Side-chain substitutions in a minibinder against an NADPH-dependent FMN reductase-like domain-containing protein

Target sequence: MTSIGIIAGSTRPGAFNPQVVSWVKEQLDAADVDSTVINFADYNLPVLDEEIPGGAHKYANEHTKAWGAALEPFDGYILVTPEYNHSVPGPLKNAIDFVGSEFAHKPVAFVSYGADKGVRAVEAWRSVFANFRAATVRDVAAFSIFTDATDGTFTPQEVSTAPFAGLLKDLLAWAEGFAVVRDRLTAQMVG

Starting binder sequence: SEERRRVIEEVLKNFRDQPDMSPYQGLMLYDAYVSQYPHLKDDLRPAFREQIRELQRREAARQ

Structure prediction before any mutation:
């Protein structure tokens, strides 16, 4: 059964992130998709302290090992991300900078939010995940903090949620396909 | 050489320290070592092949 990691996290007080994450989890549960929420904040990561880039999977610190282990056992991911200052949020970027190999030849999809629906952050994330050899899903479920919320409560409009079905369809198909890619590449090494 | 011996021992230690690493993660580690030590590729490949085969055996046993 395909398993999806929902990567969550914002250290901002009063965060909107947990509500969007819960909505994503509910969509996956309703579709009978095995999923796990992974919140980077639970791993108490300092400012990046690894000497060797995460793509090499040569982690020195226990916090990095625990974080990498939490991410690894999935066939694909949904990153739930705000947009801070037209880009990715610093704390989440720091967490992602610790790791990398866990995403290699796996699909990553985005659910974003912000004043302009977080779309600039998504495009910045695509470049990051391309470096990890991940494949990023084209469709984005993007939410406005103004029109997809009521008094701080996430109340998404249909126009904003509609892309999620296509996002999920591609994510699941790619997760299955990339498992075959990983098996083939490993078989080529071991001969 | 002393460098070859040290690097191979480091590789073996990395696998020992990460017993739940997937076979594919072992391949990614190989790519990183070859990038850093291209002159040791002929020594690295057989060591990594053996370790990755062991990870495959462990993975199959869990099924």
């Amino acid at each position: 059964m395909t398993s999806i990691g929902i990567i969550a996290g914002s250290t901002r007080p009063g965060a909107f992130n947990p509500q969007v994450v819960s909505w994503v989890k509910e969509q996956l549960d309703a579709a009978d998709v095995d999923s796990t929420v992974i919140n980077f904040a639970d791993y108490n990561l300092p400012v990046l302290d690894e000497e060797i880039p995460g793509g090499a999977h040569k982690y020195a610190n226990e916090h990095t090992k625990a974080w990498g282990a939490a991410l690894e056992p999935f066939d694909g991911y949904i990153l739930v991300t705000p947009e801070y200052n037209h880009s990715v949020p610093g704390p989440l970027k720091n967490a992602i900078d610790f790791v990398g190999s866990e995403f290699a030849h796996k699909p990553v999809a985005f659910v974003s939010y912000g004043a302009d629906k977080g779309v600039r952050a998504v495009e910045a994330w695509r470049s990051v995940f391309a470096n990890f050899r991940a494949a990023t899903v084209r469709d984005v479920a993007a939410f406005s903090i103004f029109t997809d919320a009521t008094d701080g409560t996430f109340t998404p409009q249909e126009v904003s949620t509609a892309p999620f079905a296509g996002l999920l369809k591609d994510l699941l198909a790619w997760a299955e396909g990339f498992a075959v890619v990983r098996d083939r590449l490993t078989a080529q090494m071991v001969g | 050489s002393e460098e070859r011996r040290r690097v191979i021992e480091e590789v073996l230690k990395n696998f020992r320290d990460q017993p739940d690493m997937s076979p594919y993660q072992g391949l990614m580690l190989y790519d990183a070592y070859v990038s850093q030590y291209p002159h040791l590729k002929d020594d690295l490949r057989p060591a990594f092949r053996e370790q990755i085969r062991e990870l495959q055996r462990r993975e199959a046993a869990r099924q």

The binder has 63 residues and meets the target mainly through its second helix. The site on the target has three parts. One is the stretch formed by Ala56, His57 and Lys58. A largely polar middle part includes Glu72, Ser101, Ala104, His105 and Arg133. The last is the C-terminal helix, which offers Arg182 and the hydrophobic Leu185, Met189 and Val190, and which also meets the binder's third helix.

All structures and effects here are computed rather than measured, with each effect found by comparing the scores of predicted interfaces. Each round makes substitutions in the best binder so far, called the reference, which is at first the starting design.

1. Gln25Met + Leu27Ile alters two positions on binder helix 2. Gln25 hydrogen-bonds to target His57 and Ser101 and lies against Glu72, while Leu27 touches target Leu185 and Met189. The pair is predicted to be tolerated, without gain, and the reference stays. Met25 contacts target His57, Glu72, Ser101 and Glu102 with no hydrogen bonds, and Ile27 meets target Thr186 and Met189. The glutamine's hydrogen bonds may be worth little, although the two substitutions could also offset each other.

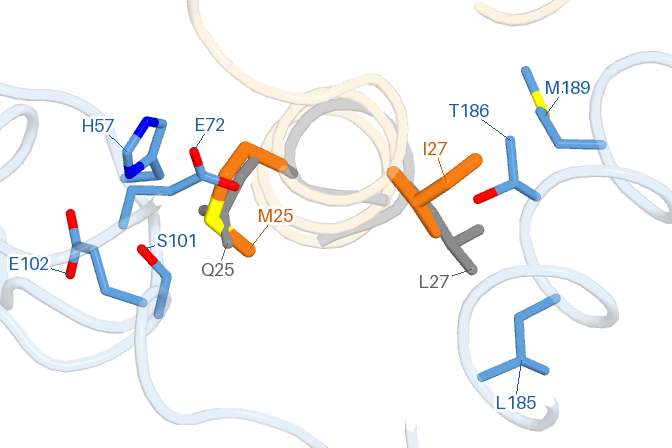
Gln25Met + Leu27Ile, with old side chains in gray, new ones in orange, and target residues including His57, Glu72, Ser101 and Met189 in blue. Here and below, any dashes link polar atoms that lie close in one sampled model; some don't hold up in repeat predictions, and the text doesn't count them.

2. Met28Leu replaces a helix 2 methionine that rests on target Ala104. The calculation is indifferent to the change, so it is not kept. Leu28 touches target Ser101 as well as Ala104, and the two hydrophobic side chains, being similar in volume, probably fill this space about equally well.

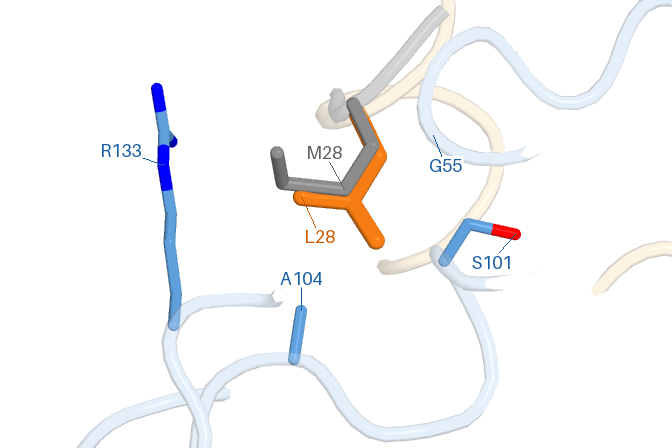
Met28Leu beside target Gly55, Ser101, Ala104 and Arg133.

3. Arg49Tyr falls on binder helix 3, where the arginine hydrogen-bonds to the backbone of target Met189 and leans on Val190. The variant is a poorer predicted binder and is set aside. The complex cannot be modelled reliably, so the tyrosine's contacts are unknown. Possibly a rigid ring fits the end of the target helix less easily than a flexible chain does.

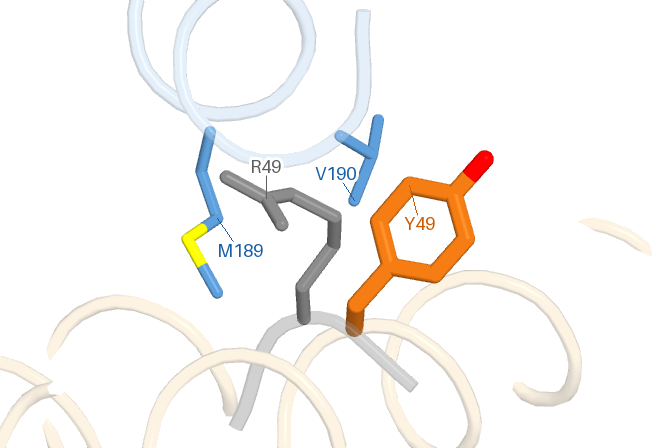
Arg49Tyr with target Met189 and Val190.

4. Glu10Trp + Arg49Thr changes the same arginine together with a helix 1 glutamate that forms a salt bridge with target Lys58. By the score, the variant is level with the reference, which is retained. Trp10 only grazes target Lys58, and Thr49 keeps contact with target Val190 without the backbone hydrogen bond. Neither lost interaction seems essential in this setting.

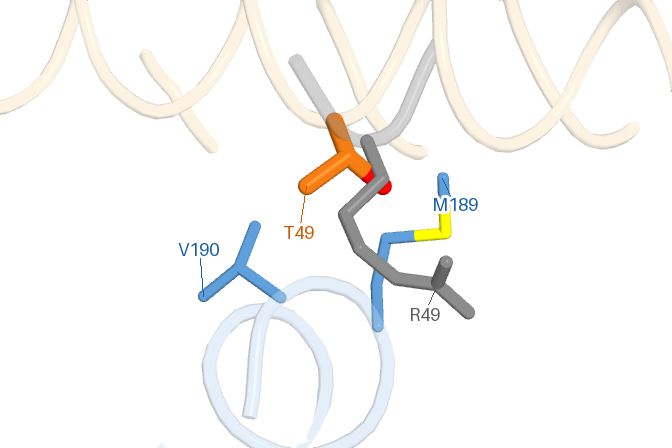
The Arg49Thr substitution next to target Met189 and Val190.

5. Met28Trp + Arg49Phe puts aromatic rings in place of the methionine on target Ala104 and the arginine on target Met189 and Val190. The combination is disfavored by the calculation and dropped. Its placement on the target is too uncertain for contacts to be read. Together with round 3, it suggests that rings suit binder position 49 poorly, but the tryptophan may share the blame.

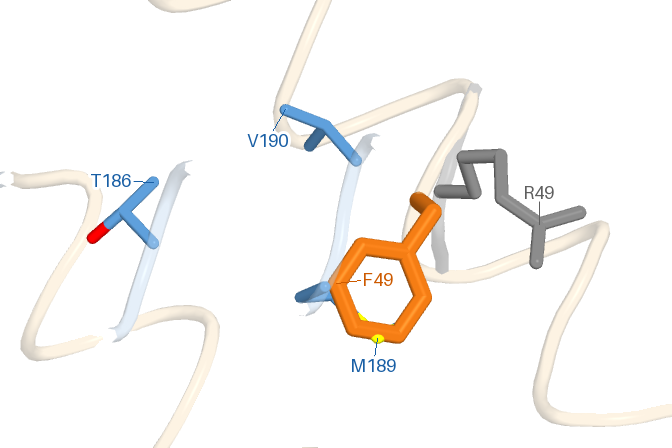
Arg49Phe, with the variant laid onto the earlier design's pose, near target Thr186, Met189 and Val190.

6. Gln25Ser shortens the side chain that hydrogen-bonds to target His57 and Ser101 and touches Glu72. This variant is superior by the score and becomes the reference. Ser25 hydrogen-bonds to target Glu72 and Ser101 while resting against His57. Elsewhere, binder Asp17 gains a salt bridge with target Lys65 and binder Gln18 packs against that lysine, although binder Lys13 brings a like charge near it. Binder Asp31 loses its salt bridge to target Arg133, and binder Ile52 leaves target Met189. A small hydroxyl side chain probably satisfies this polar spot while letting the binder settle differently.

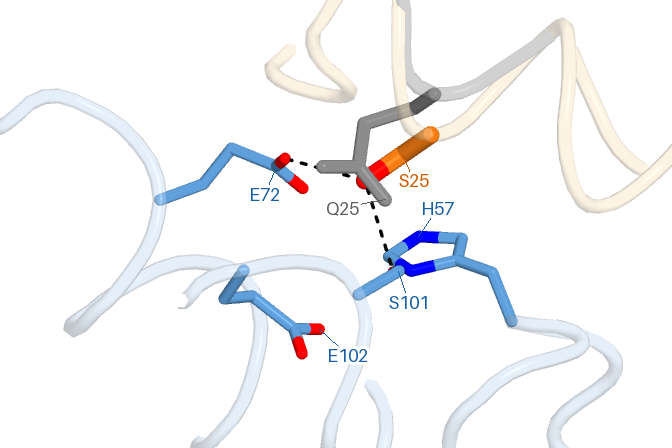
Gln25Ser among target His57, Glu72, Ser101 and Glu102.

7. Met28Phe exchanges a methionine that, in the Ser25 reference, lies against target Ser101. The result is a better predicted binder, and Phe28 is carried forward. The ring reaches target Ser101, Ala104 and Arg133, and binder Lys13 is no longer close to target Lys65. A broad, flat side chain plausibly covers this patch more fully than methionine or leucine, with fewer rotatable bonds to fix in place than methionine has.

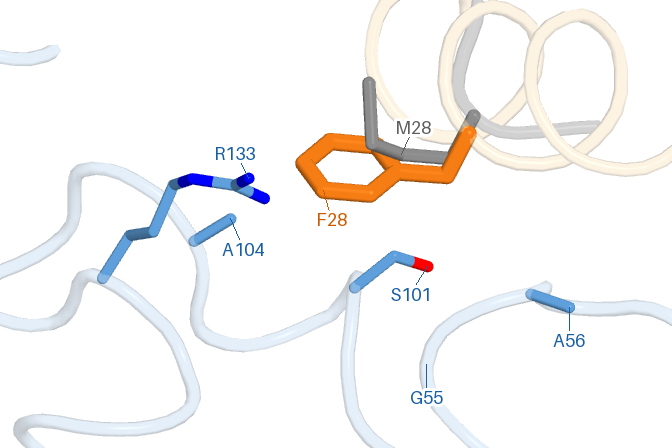
Met28Phe with target Gly55, Ala56, Ser101, Ala104 and Arg133.

8. Tyr30Ile + Arg45Met changes two residues that touch target Met189. Arg45, on binder helix 3, also hydrogen-bonds to the backbone of target Gln188 and Met189. The pair is expected to hurt and is not adopted. Both new side chains still reach Met189, but those hydrogen bonds vanish and binder Leu27 loses target Leu185. A new hydrogen bond from binder Gln18 to the backbone of target His57 apparently does not compensate. The cost may come from a looser fit along the target's C-terminal helix, and it cannot be assigned to either substitution alone.

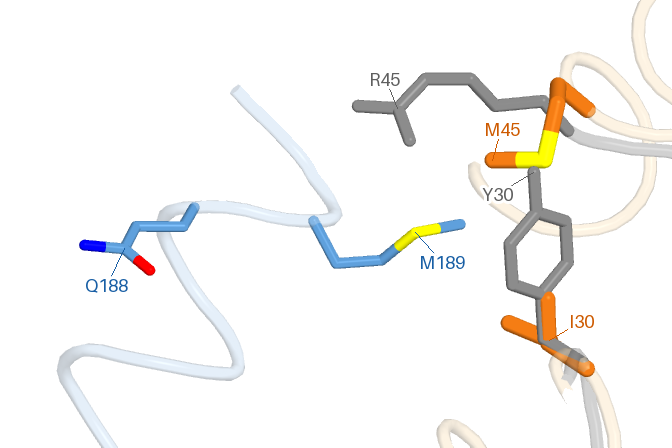
Tyr30Ile + Arg45Met around target Gln188 and Met189.

9. Ser25Asn places an amide where the serine hydrogen-bonds to target Glu72 and Ser101 and touches His57. It is inferior by the score, so serine stays. Asn25 keeps the same partners and adds packing against target Ser101, so the contacts do not explain the loss. The extra bulk may simply be harder to accommodate.

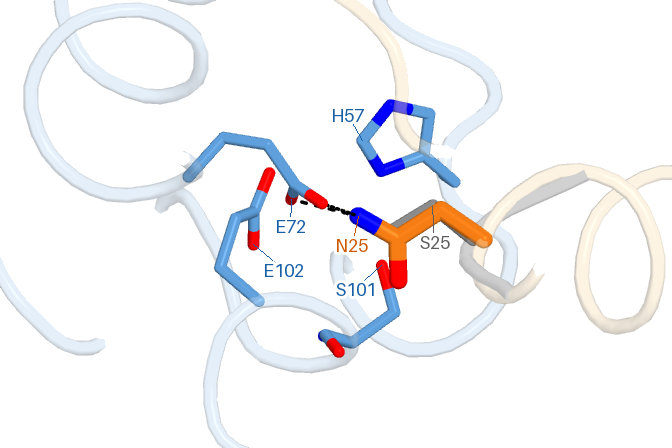
Ser25Asn with target His57, Glu72, Ser101 and Glu102.

10. Pro46Ala replaces a helix 3 proline that has no consistent contact with the target. The substitution is predicted to be neutral and is not retained. Ala46 likewise stays clear of the target. Nearby, binder Arg49 gains a hydrogen bond to the backbone of target Val190, and binder Arg45 loses one to target Gln188. Alanine generally suits a helix better than proline, but any benefit to folding need not appear at the interface.

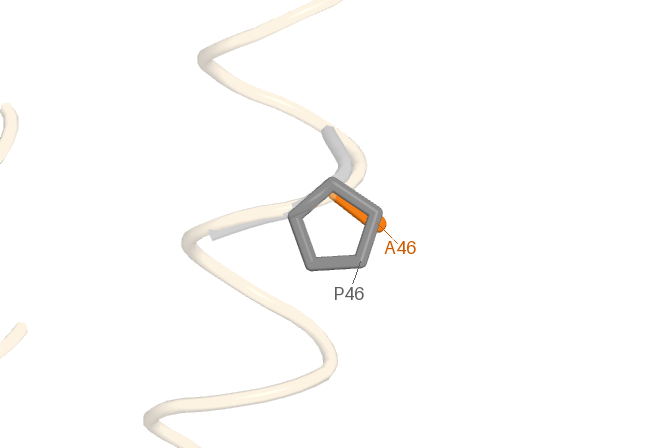
Pro46Ala, with no target residue near enough to be drawn.

11. Arg45Ile removes the arginine that touches target Met189 and hydrogen-bonds to the backbone there and at Gln188. The change is predicted to be tolerated, and the reference stands. Ile45 makes only glancing contact with target Met189, so the arginine's hydrogen bonds look dispensable. This hints that Tyr30Ile mattered in round 8, though methionine and isoleucine need not behave alike at position 45.

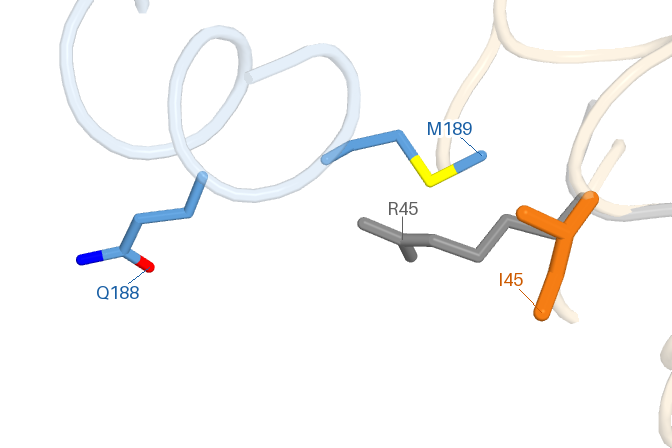
Arg45Ile beside target Gln188 and Met189.

12. Asn14Asp + Tyr24His involves binder helices 1 and 2. Asn14 scarcely reaches target Lys58, while Tyr24 lies against target Ala104, His105, Arg182 and Leu185 and hydrogen-bonds to His105. The pair is favored by the calculation, and both substitutions enter the reference. Asp14 forms a salt bridge with target Lys58, and His24 keeps the tyrosine's contacts except the one with Leu185. Binder Leu27 gains target Thr186, while binder Gln36 loses a hydrogen bond to target Lys58. The added charge pair is a plausible cause, but neither substitution is tested alone.

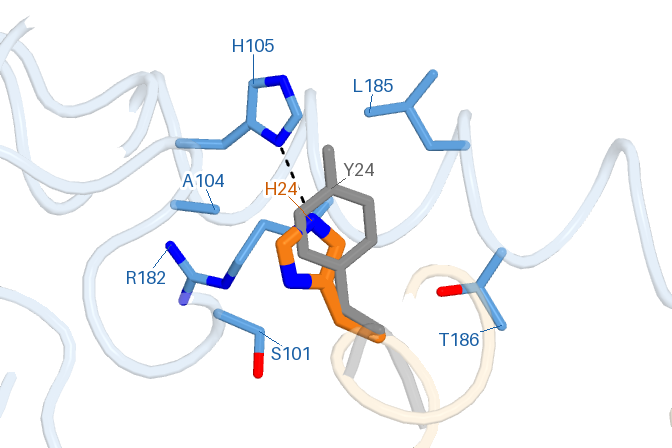
The Tyr24His substitution near target Ala104, His105, Arg182 and Leu185.

13. Ser25Lys introduces a long, positive side chain where the serine sits among target His57, Glu72 and Ser101. It is predicted to be severely damaging and is discarded. Lys25 does form a salt bridge with target Glu72 and a hydrogen bond to the backbone of Ser101, but it also approaches the like charge of target Lys106. Binder Gln18 and Ser22 lose their packing against target Lys65 and Glu72, respectively, and the backbone hydrogen bond between binder Leu29 and target Ala56 breaks. Crowding and repulsion probably outweigh the new salt bridge.

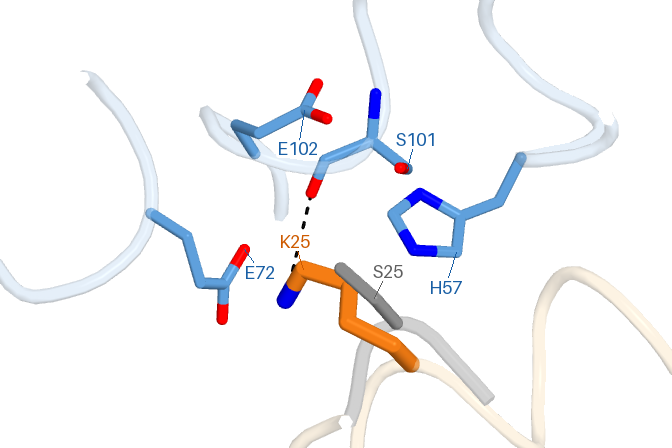
Ser25Lys amid target His57, Glu72, Ser101 and Glu102.

14. Leu27Tyr + Phe28Val enlarges one helix 2 residue and shrinks its neighbor. Leu27 touches target Leu185, Thr186 and Met189, and Phe28 covers target Ser101, Ala104 and Arg133. The variant is a far poorer predicted binder, and the reference is unchanged. Tyr27 loses target Thr186, and Val28 reaches only target Ser101. Binder Gln18, Ser22 and Ser25 also lose packing contacts, although binder Asp31 regains its salt bridge to target Arg133 and binder Arg49 hydrogen-bonds to the backbone of target Val190. Lost coverage at position 28 would agree with round 7, but the bulkier residue at 27 may also displace the helix.

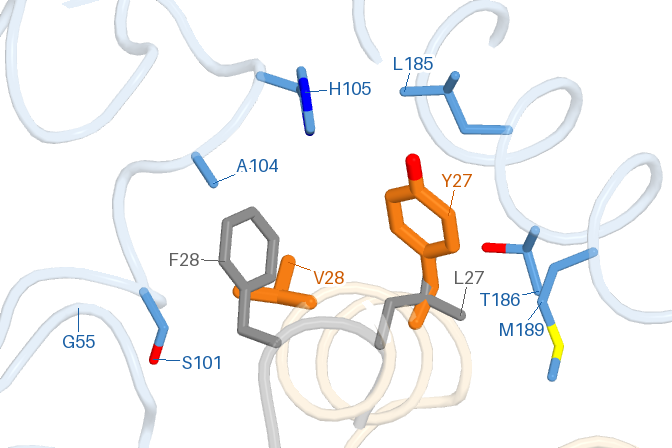
Leu27Tyr + Phe28Val with target residues including Ser101, Ala104, Leu185, Thr186 and Met189.

15. Asp20Tyr alters a binder loop residue that only brushes target Ala69 and Glu72. It is expected neither to help nor to hurt, and it is left out. Tyr20 is just as marginal a contact, although the backbone of binder Ser22 gains a hydrogen bond to target Glu72. The position seems too peripheral for a larger side chain to add much.

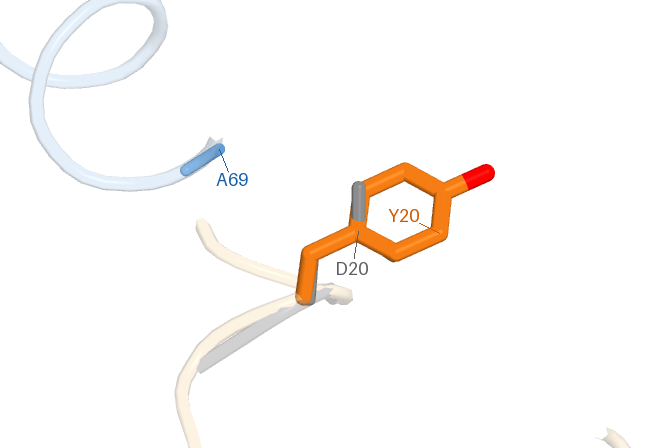
Asp20Tyr near target Ala69.

16. Ser25Asn returns, now in a reference carrying Asp14 and His24, where the serine still touches target His57 and hydrogen-bonds to Glu72 and Ser101. The calculation again disfavors it, and Ser25 remains. Asn25 holds the same partners as in round 9, so no missing contact accounts for the result. Seeing it in two backgrounds strengthens the inference that size or hydrogen-bond geometry matters here.

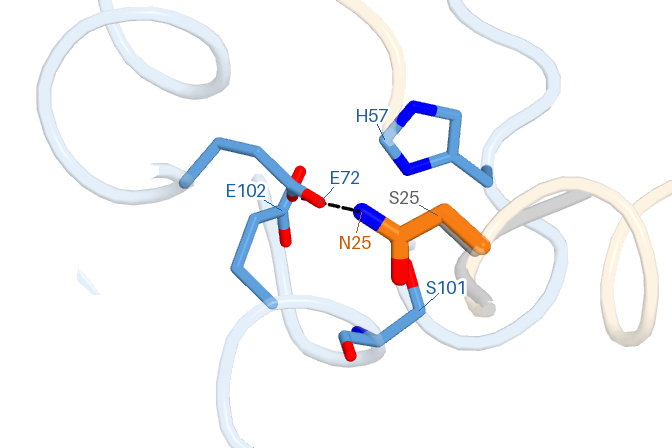
Ser25Asn surrounded by target His57, Glu72, Ser101 and Glu102.

17. Asp17Trp + Leu29Trp introduces two large rings. Asp17 forms a salt bridge with target Lys65, while Leu29 lies against target Lys58 and shares a backbone-to-backbone hydrogen bond with target Ala56. By the score this variant is far inferior, and it is not kept. Trp17 hardly reaches Lys65, and Trp29 still touches Lys58 but lacks the backbone bond. Binder Glu10 loses its salt bridge to target Lys58, and binder Gln18 comes away from target Lys65. Disruption around both lysines is the likely cause, with each substitution's share unknown.

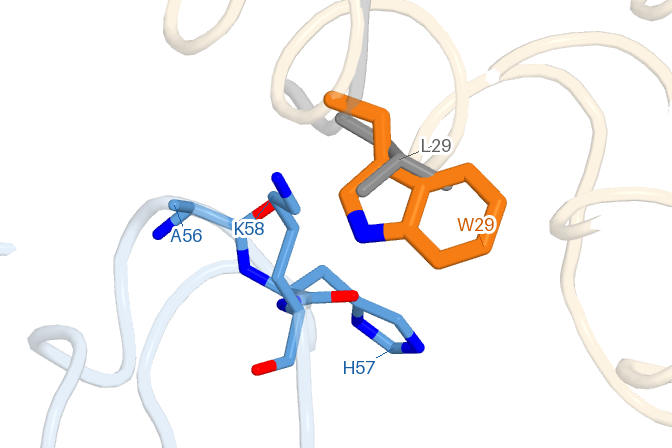
The Leu29Trp substitution beside target Ala56, His57 and Lys58.

The best design of the series is the reference from round 12, which carries Asn14Asp + Tyr24His + Gln25Ser + Met28Phe. It is a far better predicted binder than the starting design, and its interface is modelled with confidence.

Final binder sequence: SEERRRVIEEVLKDFRDQPDMSPHSGLFLYDAYVSQYPHLKDDLRPAFREQIRELQRREAARQ

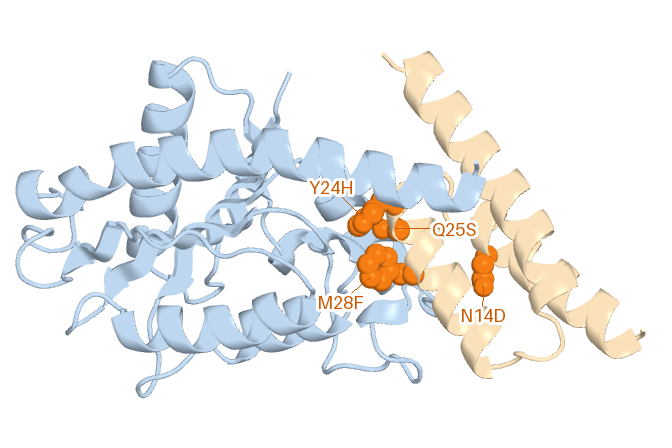
The whole final complex, with the target in pale blue, the binder in pale orange, and side chains that differ from the start as orange spheres.

Against this target, the predictions favor an interface carried by binder helix 2, with side chains closely matched to the available room. The clearest preferences are a small hydroxyl at position 25, where serine bonds to target Glu72 and Ser101, and a flat ring at 28, where phenylalanine spans target Ser101, Ala104 and Arg133. Support for the neighbors comes only from paired substitutions: His24 against target His105, Leu27 and Tyr30 against the target's C-terminal helix, and Leu29 beside target Ala56 and Lys58.

On the flanks, the favored design faces the target's lysines with acidic side chains, Glu10 and Asp14 for Lys58 and Asp17 for Lys65, while binder helix 3 covers target Met189 and Val190. Binder positions 10, 20, 45 and 46 each accept a replacement with little predicted effect. The predictions argue against asparagine and especially lysine at 25, and against aromatic rings at 49. They also disfavor the pairs Tyr30Ile + Arg45Met and, more strongly, Leu27Tyr + Phe28Val and Asp17Trp + Leu29Trp.